Designing a minibinder against an actinomycete mRNA interferase

The binder covers a patch of this mRNA interferase where a loop runs into an exposed strand. Beside it lie nonpolar side chains from a neighbouring strand and a helix, with charged residues around the rim.

Target sequence: MTDTAPALERGAVVWVDSDPTAGREQRGTRPALIVCSTDYLASVRDLAIVVPITSVDRGWPHHVPVEGDRTGLSKPSFAMTEQPRTTSTTRITRRTGTAGTDTMRRVDRWLRDFLDMSRGPGRE

Starting binder, 86 residues: MARFRVVAAFDPESRTYGLRMTNVETGRVTYAFFDLRTNRLRLIPRRDRERRARAEAIIRREGGKRFELSGPASLLDPRVRLARLQ

Co-folded model of the target and the binder:
Amino acid sequence: MTDTAPALERGAVVWVDSDPTAGREQRGTRPALIVCSTDYLASVRDLAIVVPITSVDRGWPHHVPVEGDRTGLSKPSFAMTEQPRTTSTTRITRRTGTAGTDTMRRVDRWLRDFLDMSRGPGRE
Amino acid sequence: MARFRVVAAFDPESRTYGLRMTNVETGRVTYAFFDLRTNRLRLIPRRDRERRARAEAIIRREGGKRFELSGPASLLDPRVRLARLQ
């Protein structure tokens, strides 16, 4: 009803339209989890970094269950942390909820491992 | 800022790139697959020995192009992917 852009923040569960150049089998709106910081969103206004969400449980530990009081997801769902993607915020058509803090902690742990973002005492 | 040394090789059979990304400060190795046509990067978990070996086998077999990145997340930028993997 309102055409106010969805409020975007880290942890938001959002729905993202497919890239118009995507093939026919990739059409539609798909859920994703915002994993970039709120500061990133404020300073890089056209972009968000997301992780896709699937309802298919493959049993991988890096497919983190998306849980919380108000995720807005109707099925058990999993964040595929091995597939971070940058998307235009104009493709984010709605926000249905927010992942809980435990979910985000586990997602961050996997992203830091994949992206080699851990710190060590003498690594600077 | 961390720097990564990258070797990327195209596997014509699976039609994907295998990537090995080495952090020059720590020596830590991250592997990934990348499909240029779908623009999808799939990072390989450290404990997934079979997918890591498959990426390495592509590189060994096909020989790869070499380049540097400031971090593996740089491949999330489509312009970086186009410049480096074309």
């Amino acid at each position: 009803m309102t055409d106010t852009a969805p409020a975007l923040e880290r942890g938001a569960v959002v729905w993202v339209d497919s890239d118009p150049t995507a093939g026919r089998e990739q059409r539609g709106t798909r859920p994703a989890l915002i994993v970039c910081s709120t500061d990133y969103l404020a300073s890089v206004r056209d972009l968000a970094i997301v992780v896709p969400i699937t309802s298919v449980d493959r049993g991988w530990p890096h497919h983190v269950p998306v849980e919380g009081d108000r995720t807005g997801l109707s099925k058990p769902s999993f964040a595929m942390t091995e597939q971070p993607r940058t998307t235009s915020t104009t493709r984010i058509t709605r926000r249905t909820g927010t992942a809980g803090t435990d979910t985000m902690r586990r997602v961050d742990r996997w992203l830091r491992d994949f992206l080699d973002m851990s710190r060590g005492p003498g690594r600077e | 800022m961390a720097r990564f040394r990258v070797v990327a090789a195209f596997d014509p059979e699976s039609r994907t790139y295998g990537l090995r990304m080495t952090n020059v400060e720590t020596g830590r190795v991250t592997y990934a697959f990348f499909d240029l046509r779908t623009n999808r990067l799939r990072l390989i978990p450290r404990r997934d020995r079979e997918r890591r070996a498959r990426a390495e086998a592509i590189i060994r077999r096909e020989g790869g192009k070499r380049f540097e990145l400031s971090g593996p997340a740089s491949l999330l930028d489509p312009r970086v992917r186009l410049a480096r993997l074309q």

All structures here are computed, and each effect on binding is judged from a prediction model's assessment of the interface, not measured.

At the start, the binder's fourth strand and second helix meet target I49, P84, F114 and L115, while its first three strands reach target D116. Mutations are always in the binder, and each round starts from the parent, the best design so far.

Round 1. A73→I enlarges a second-helix residue that only grazes target L115. Predicted binding is weaker, and the mutation is dropped. The model cannot place the variant reliably, possibly because a branched side chain lacks room here.

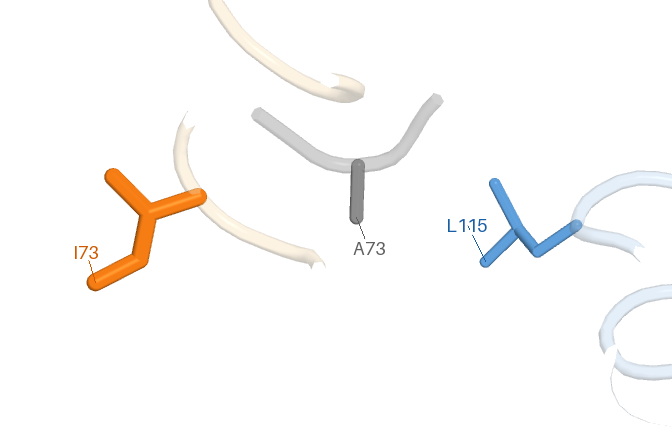
A73→I on the parent's pose near target L115, with the old side chain gray, the new one orange and the target blue. In every panel, a dashed line is a polar contact in that particular model; the discussion ignores those that don't recur across predictions.

Round 2. R28→I, L43→Q, R46→H and L76→K come together. R28 forms a salt bridge with target D116, R46 brushes target D113, and L76 rests on target I49 and P84. L43, in the fourth strand, pairs its backbone with target E82 and lies against P84, F114 and L115. The variant is predicted to bind far more weakly. No dependable pose emerges; putting polar groups against a nonpolar patch is a plausible cause.

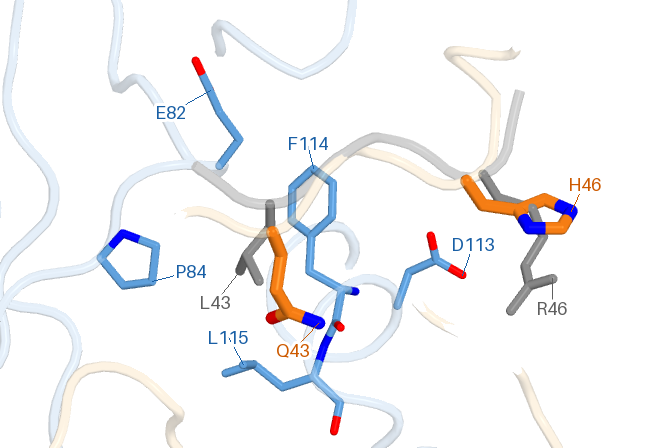
L43→Q and R46→H on the parent's pose, with target E82, P84 and D113 to L115.

Round 3. R28→H, R40→Q, L43→K and R46→F revisit three of those sites and add R40, which sits against the like-charged target R85. The predicted effect is strongly negative, with no clear placement. Burying a lysine at position 43 could outweigh any relief of repulsion.

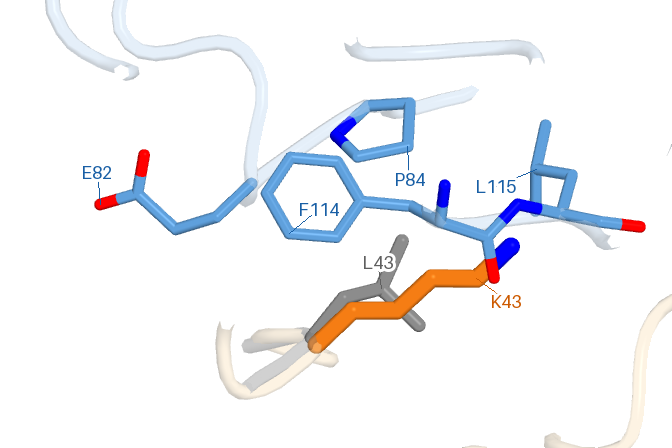
L43→K on the parent's pose, with target E82, P84, F114 and L115.

Round 4. F4→L shrinks a first-strand residue lying against target D116, and R51→V changes a first-helix residue that skims target W60. The pair is expected to hurt badly. The pose becomes uncertain, and these modest contacts do not explain so large a loss.

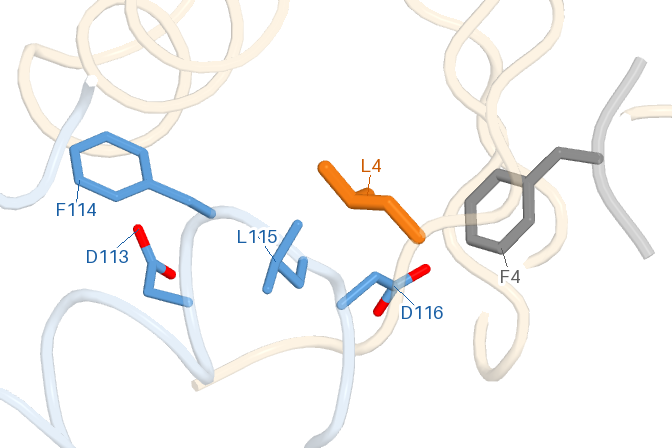
F4→L on the parent's pose, beside target D113 to D116.

Round 5. R42→Q, L43→G, A73→Y and L76→P replace an arginine resting on target Q83, both leucines on the nonpolar patch and the alanine near target L115. Predicted binding is much weaker, and the complex is unresolved. Glycine removes side-chain packing and proline can disrupt a helix, so several causes are possible.

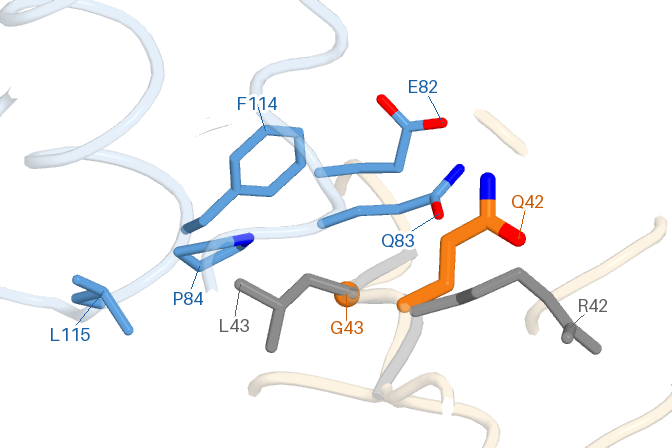
L43→G and R42→Q on the parent's pose, with target E82 to P84, F114 and L115.

Round 6. R28→Y and L43→Q alter the salt bridge to target D116 and the leucine against target P84, F114 and L115. By the model, this variant is far less likely to bind. It has no convincing pose, and suspicion again falls on position 43, although the lost charge may contribute.

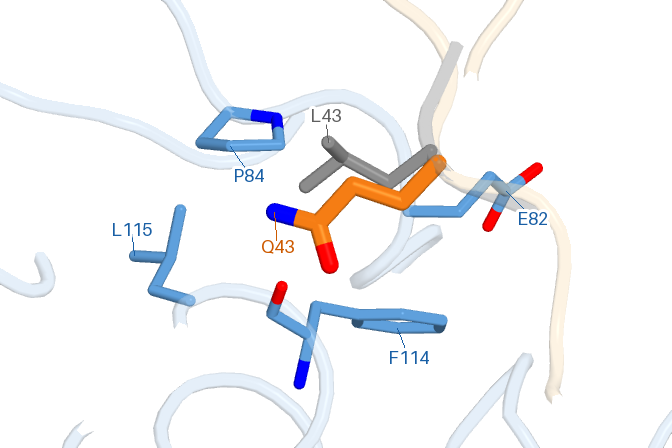
L43→Q on the parent's pose, facing target E82, P84, F114 and L115.

Round 7. R42→T, R46→H, P72→M and L76→N change residues touching target Q83, D113, L115 and the I49/P84 pair, respectively. The predicted effect is sharply negative, leaving the placement in doubt. Asparagine probably suits the nonpolar surface under position 76 poorly, though its effect is not isolated.

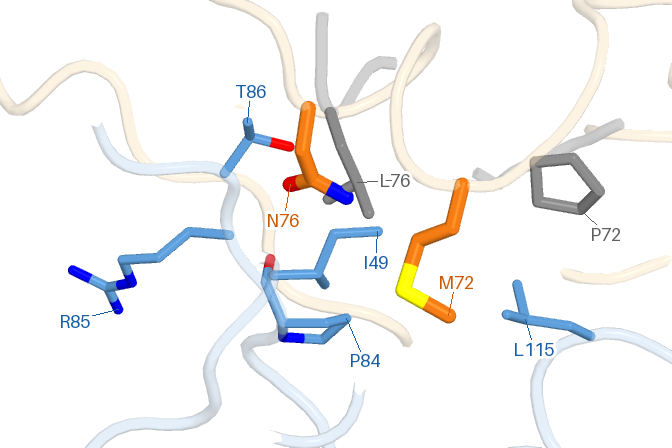
L76→N and P72→M, with target I49, P84 to T86 and L115.

Round 8. E25→Q changes a loop residue in marginal contact with target R123, and L43→F puts a ring where leucine meets target P84, F114 and L115. The variant is predicted to bind much more weakly. Without a trustworthy pose the reason is an inference, but position 43 may need leucine's shape as well as its nonpolar character.

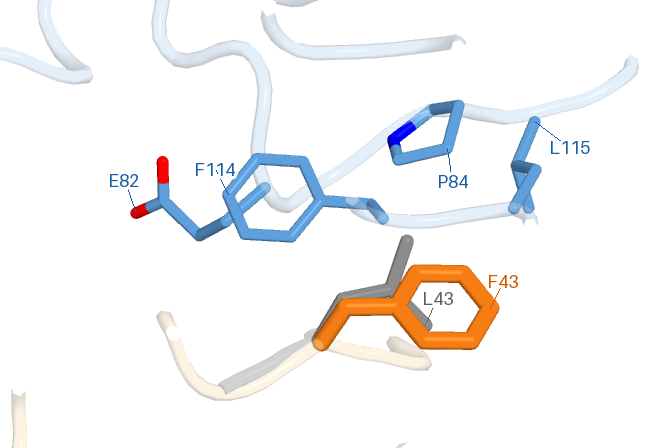
L43→F on the parent's pose, among target E82, P84, F114 and L115.

Round 9. Still on the starting design, R42→T and L76→F replace the arginine on target Q83 and the leucine on target I49 and P84. Predicted binding is stronger, and this becomes the parent. T42 now rests on target E82. F76 keeps leucine's partners, adds target R85 and L115, and pairs its backbone with target T86. Binder A73 also bonds to T86 and meets target Y40, while binder N23 loses its bond to target D116 and binder P72 eases off target L115. The ring plausibly seats the helix better, though T42 may share the credit.

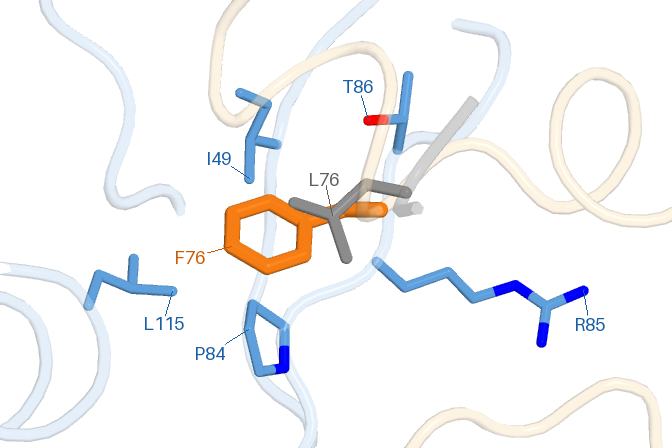
L76→F, with target I49, P84 to T86 and L115.

Round 10. The mutations are R28→K, N39→R, R40→M and E56→D. R28 lies against target D116, N39 makes a backbone hydrogen bond to target R85, R40 hydrogen-bonds to target Q83, and E56 has no lasting contact. The set is expected to help, and all four are kept. K28 and R39 preserve those contacts, D56 stays clear, and M40 touches Q83 without the bond. Removing a positive charge near target R85 may be the benefit.

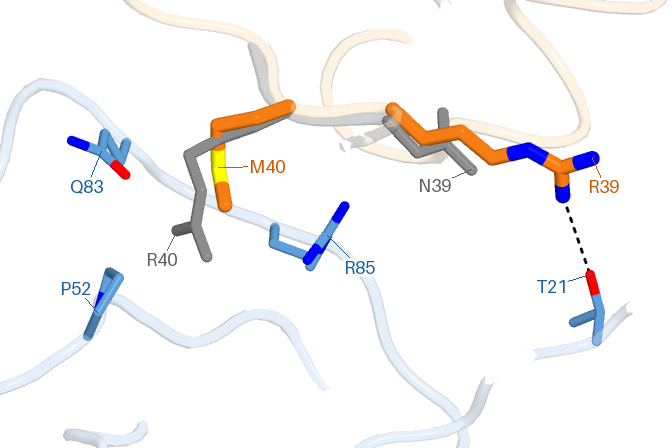
R40→M and N39→R, with target T21, P52, Q83 and R85.

Round 11. T38→Q lengthens a loop residue that grazes target R85, and T42→L replaces the threonine on target E82. Predicted binding is far weaker, and the parent stands. The model finds no firm pose; threonine may suit this strand and its acidic neighbour better than leucine does.

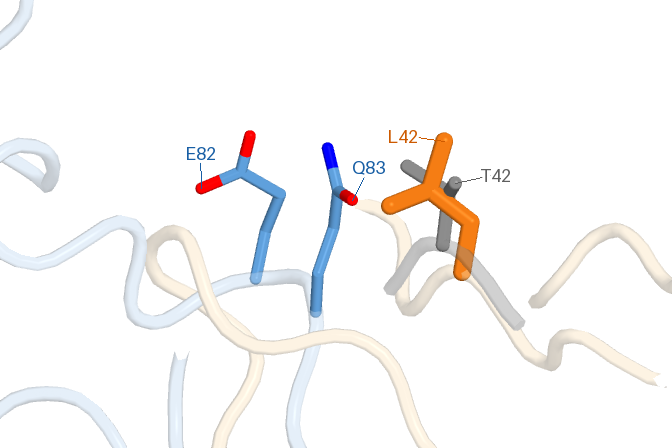
T42→L on the parent's pose, beside target E82 and Q83.

Round 12. M40→R restores arginine where methionine leans on target Q83. The predicted effect is negative, so M40 stays. Arginine regains its hydrogen bond to Q83, yet this single change favors methionine. The bond may not repay the cost of holding a charge near target R85.

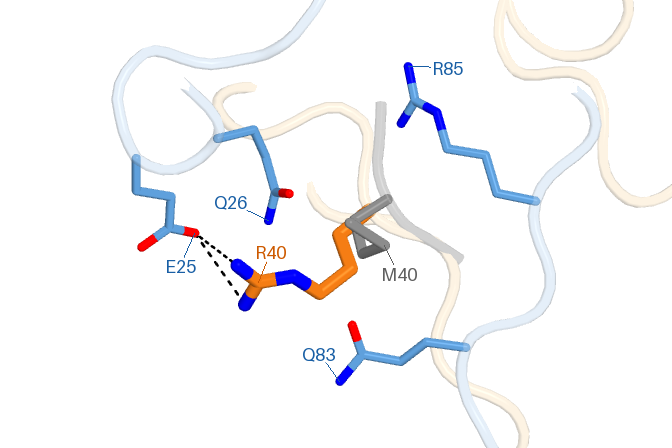
M40→R, with target E25, Q26, Q83 and R85.

Round 13. A73→I returns, now that alanine sits against target Y40 and bonds through its backbone to target T86. The mutation is expected to hurt greatly. I73 holds neither contact, and a new bond from binder R46 to the backbone of target D113 does not compensate. As in round 1, bulk probably keeps the helix from approaching closely.

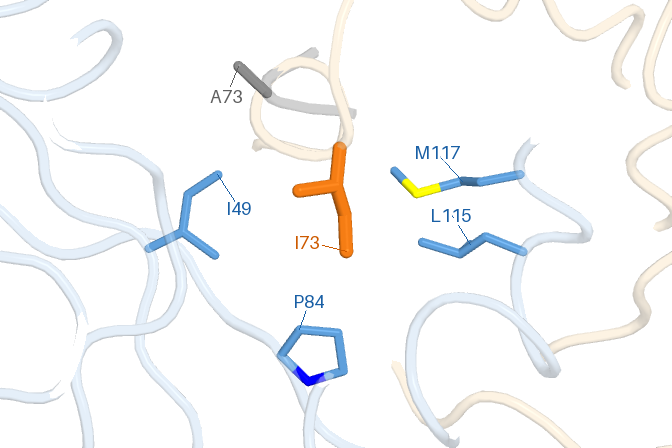
A73→I, with the parent laid onto the variant's pose, near target I49, P84, L115 and M117.

Round 14. M21→Y and N23→Y fall in the second strand, where M21 has no persistent target contact and N23, in this parent, bonds to the backbone of target D116. The model makes binding much less likely and gives no reliable pose. Two large rings may crowd the interface or the binder's own fold.

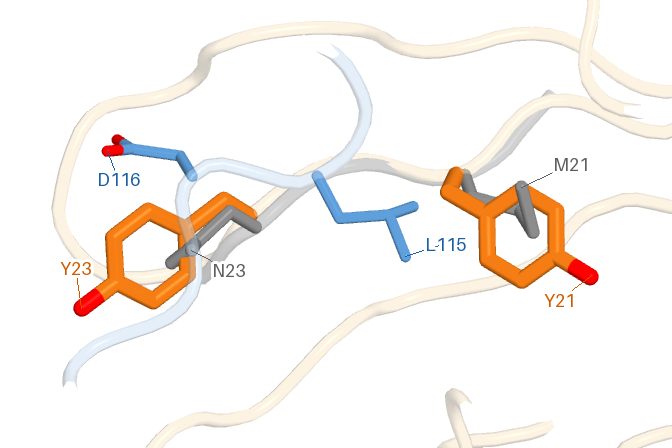
N23→Y and M21→Y on the parent's pose, near target L115 and D116.

Round 15. R39→K changes a residue whose backbone bonds to target R85, and F76→W enlarges the ring lying on target I49, P84, R85 and L115. Predicted binding falls steeply, and the placement is uncertain. Since lysine keeps the charge, an oversized tryptophan seems the likelier cause.

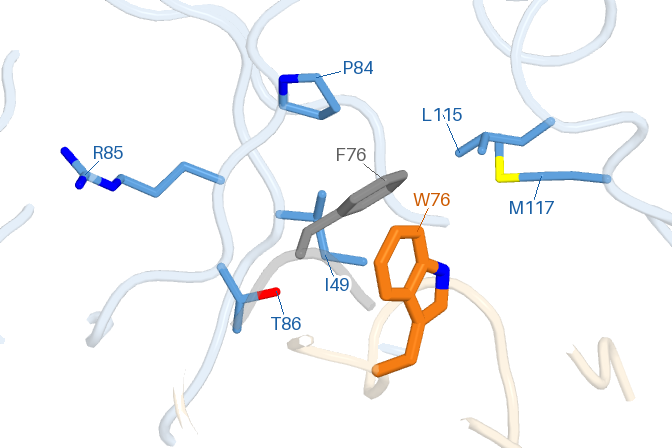
F76→W on the parent's pose, with target I49, P84 to T86, L115 and M117.

Round 16. K28→H replaces the lysine on target D116, and P72→V a proline that only skims target I49, T86 and M117. The variant is predicted to bind more tightly and becomes the parent. H28 touches target L115 and D116 and bonds to the backbone of F114, while V72 settles against target M117 and P121. Either could help by covering more of the target's C-terminal stretch.

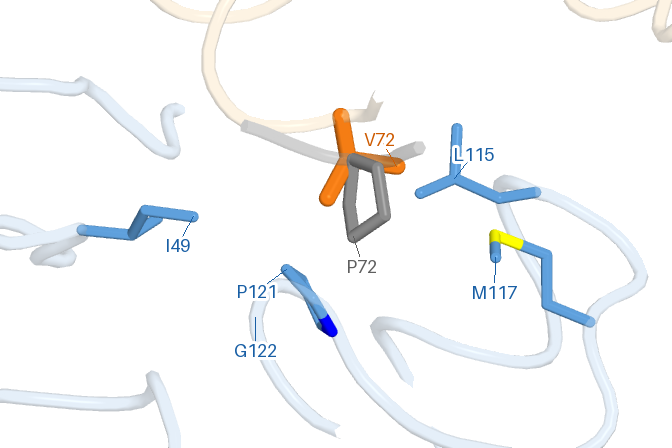
P72→V, with target I49, L115, M117, P121 and G122.

Round 17. H28→W replaces that histidine against target F114 to D116, and L41→K changes a fourth-strand residue lightly touching target E82 and Q83. The predicted effect is heavily negative, and neither is kept. With no settled pose, crowding by tryptophan and a destabilized strand both remain possible.

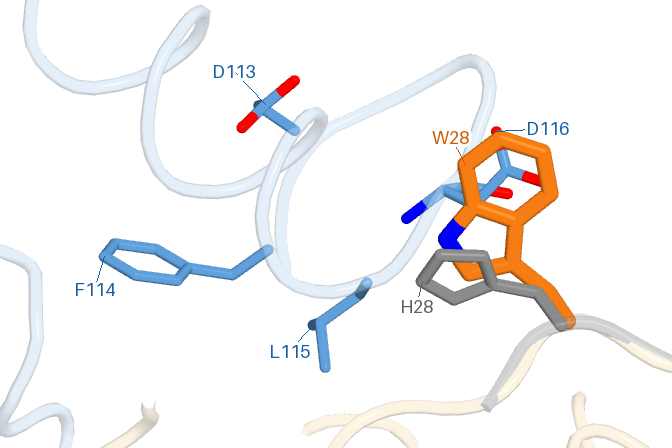
H28→W on the parent's pose, beside target D113 to D116.

Round 18. M21→I changes the second-strand methionine, which has no regular target partner. Predicted binding is stronger, and the mutation is kept. I21 only brushes target L115, but binder F4 now packs against L115, and binder N23 bonds to the backbones of target L115 and D116. Binder H28 loses its bond to target F114. The gain looks indirect, perhaps because a β-branched residue steadies the sheet.

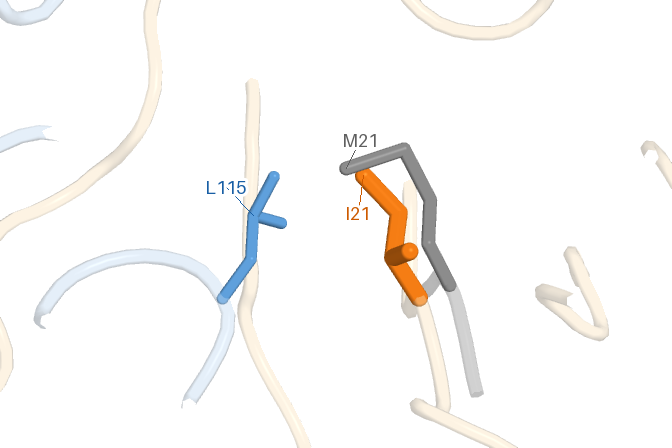
M21→I, near target L115.

The round 18 design is the best overall and is predicted to bind far more tightly than the start, with a confidently modelled interface. It carries M21→I, R28→H, N39→R, R40→M, R42→T, E56→D, P72→V and L76→F.

Final binder: MARFRVVAAFDPESRTYGLRITNVETGHVTYAFFDLRTRMLTLIPRRDRERRARADAIIRREGGKRFELSGVASLFDPRVRLARLQ

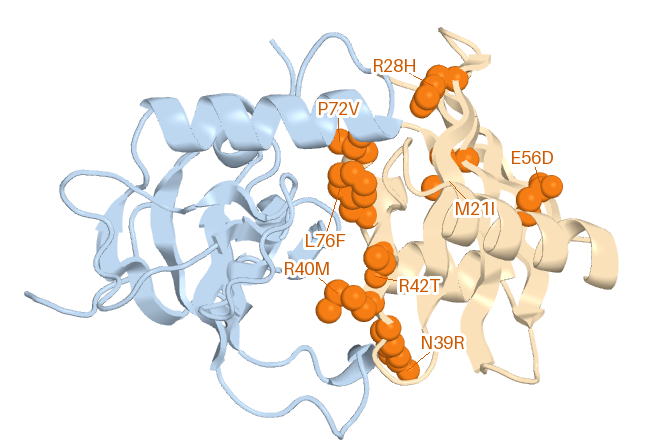
The final complex, with the target pale blue, the binder pale orange and side chains that differ from the start as orange spheres.

The predictions favor two nonpolar anchors around target P84, each backed by a backbone hydrogen bond: binder L43, paired with target E82, and binder F76, paired with target T86. Around them, they favor a small residue at binder position 73, methionine over arginine at 40 and isoleucine at 21. Binder T42, H28 and V72 have support only in combination. At the rim, binder N23 and T30 bond to the target backbone from F114 to D116, while binder R37 forms a salt bridge with target E25, and binder R46 with target D113 and D116. The changes to avoid, mostly inferred from combined mutations, are replacing L43, putting a polar residue, proline or tryptophan at 76, and adding bulk at 73 or large rings at 21, 23 and 28.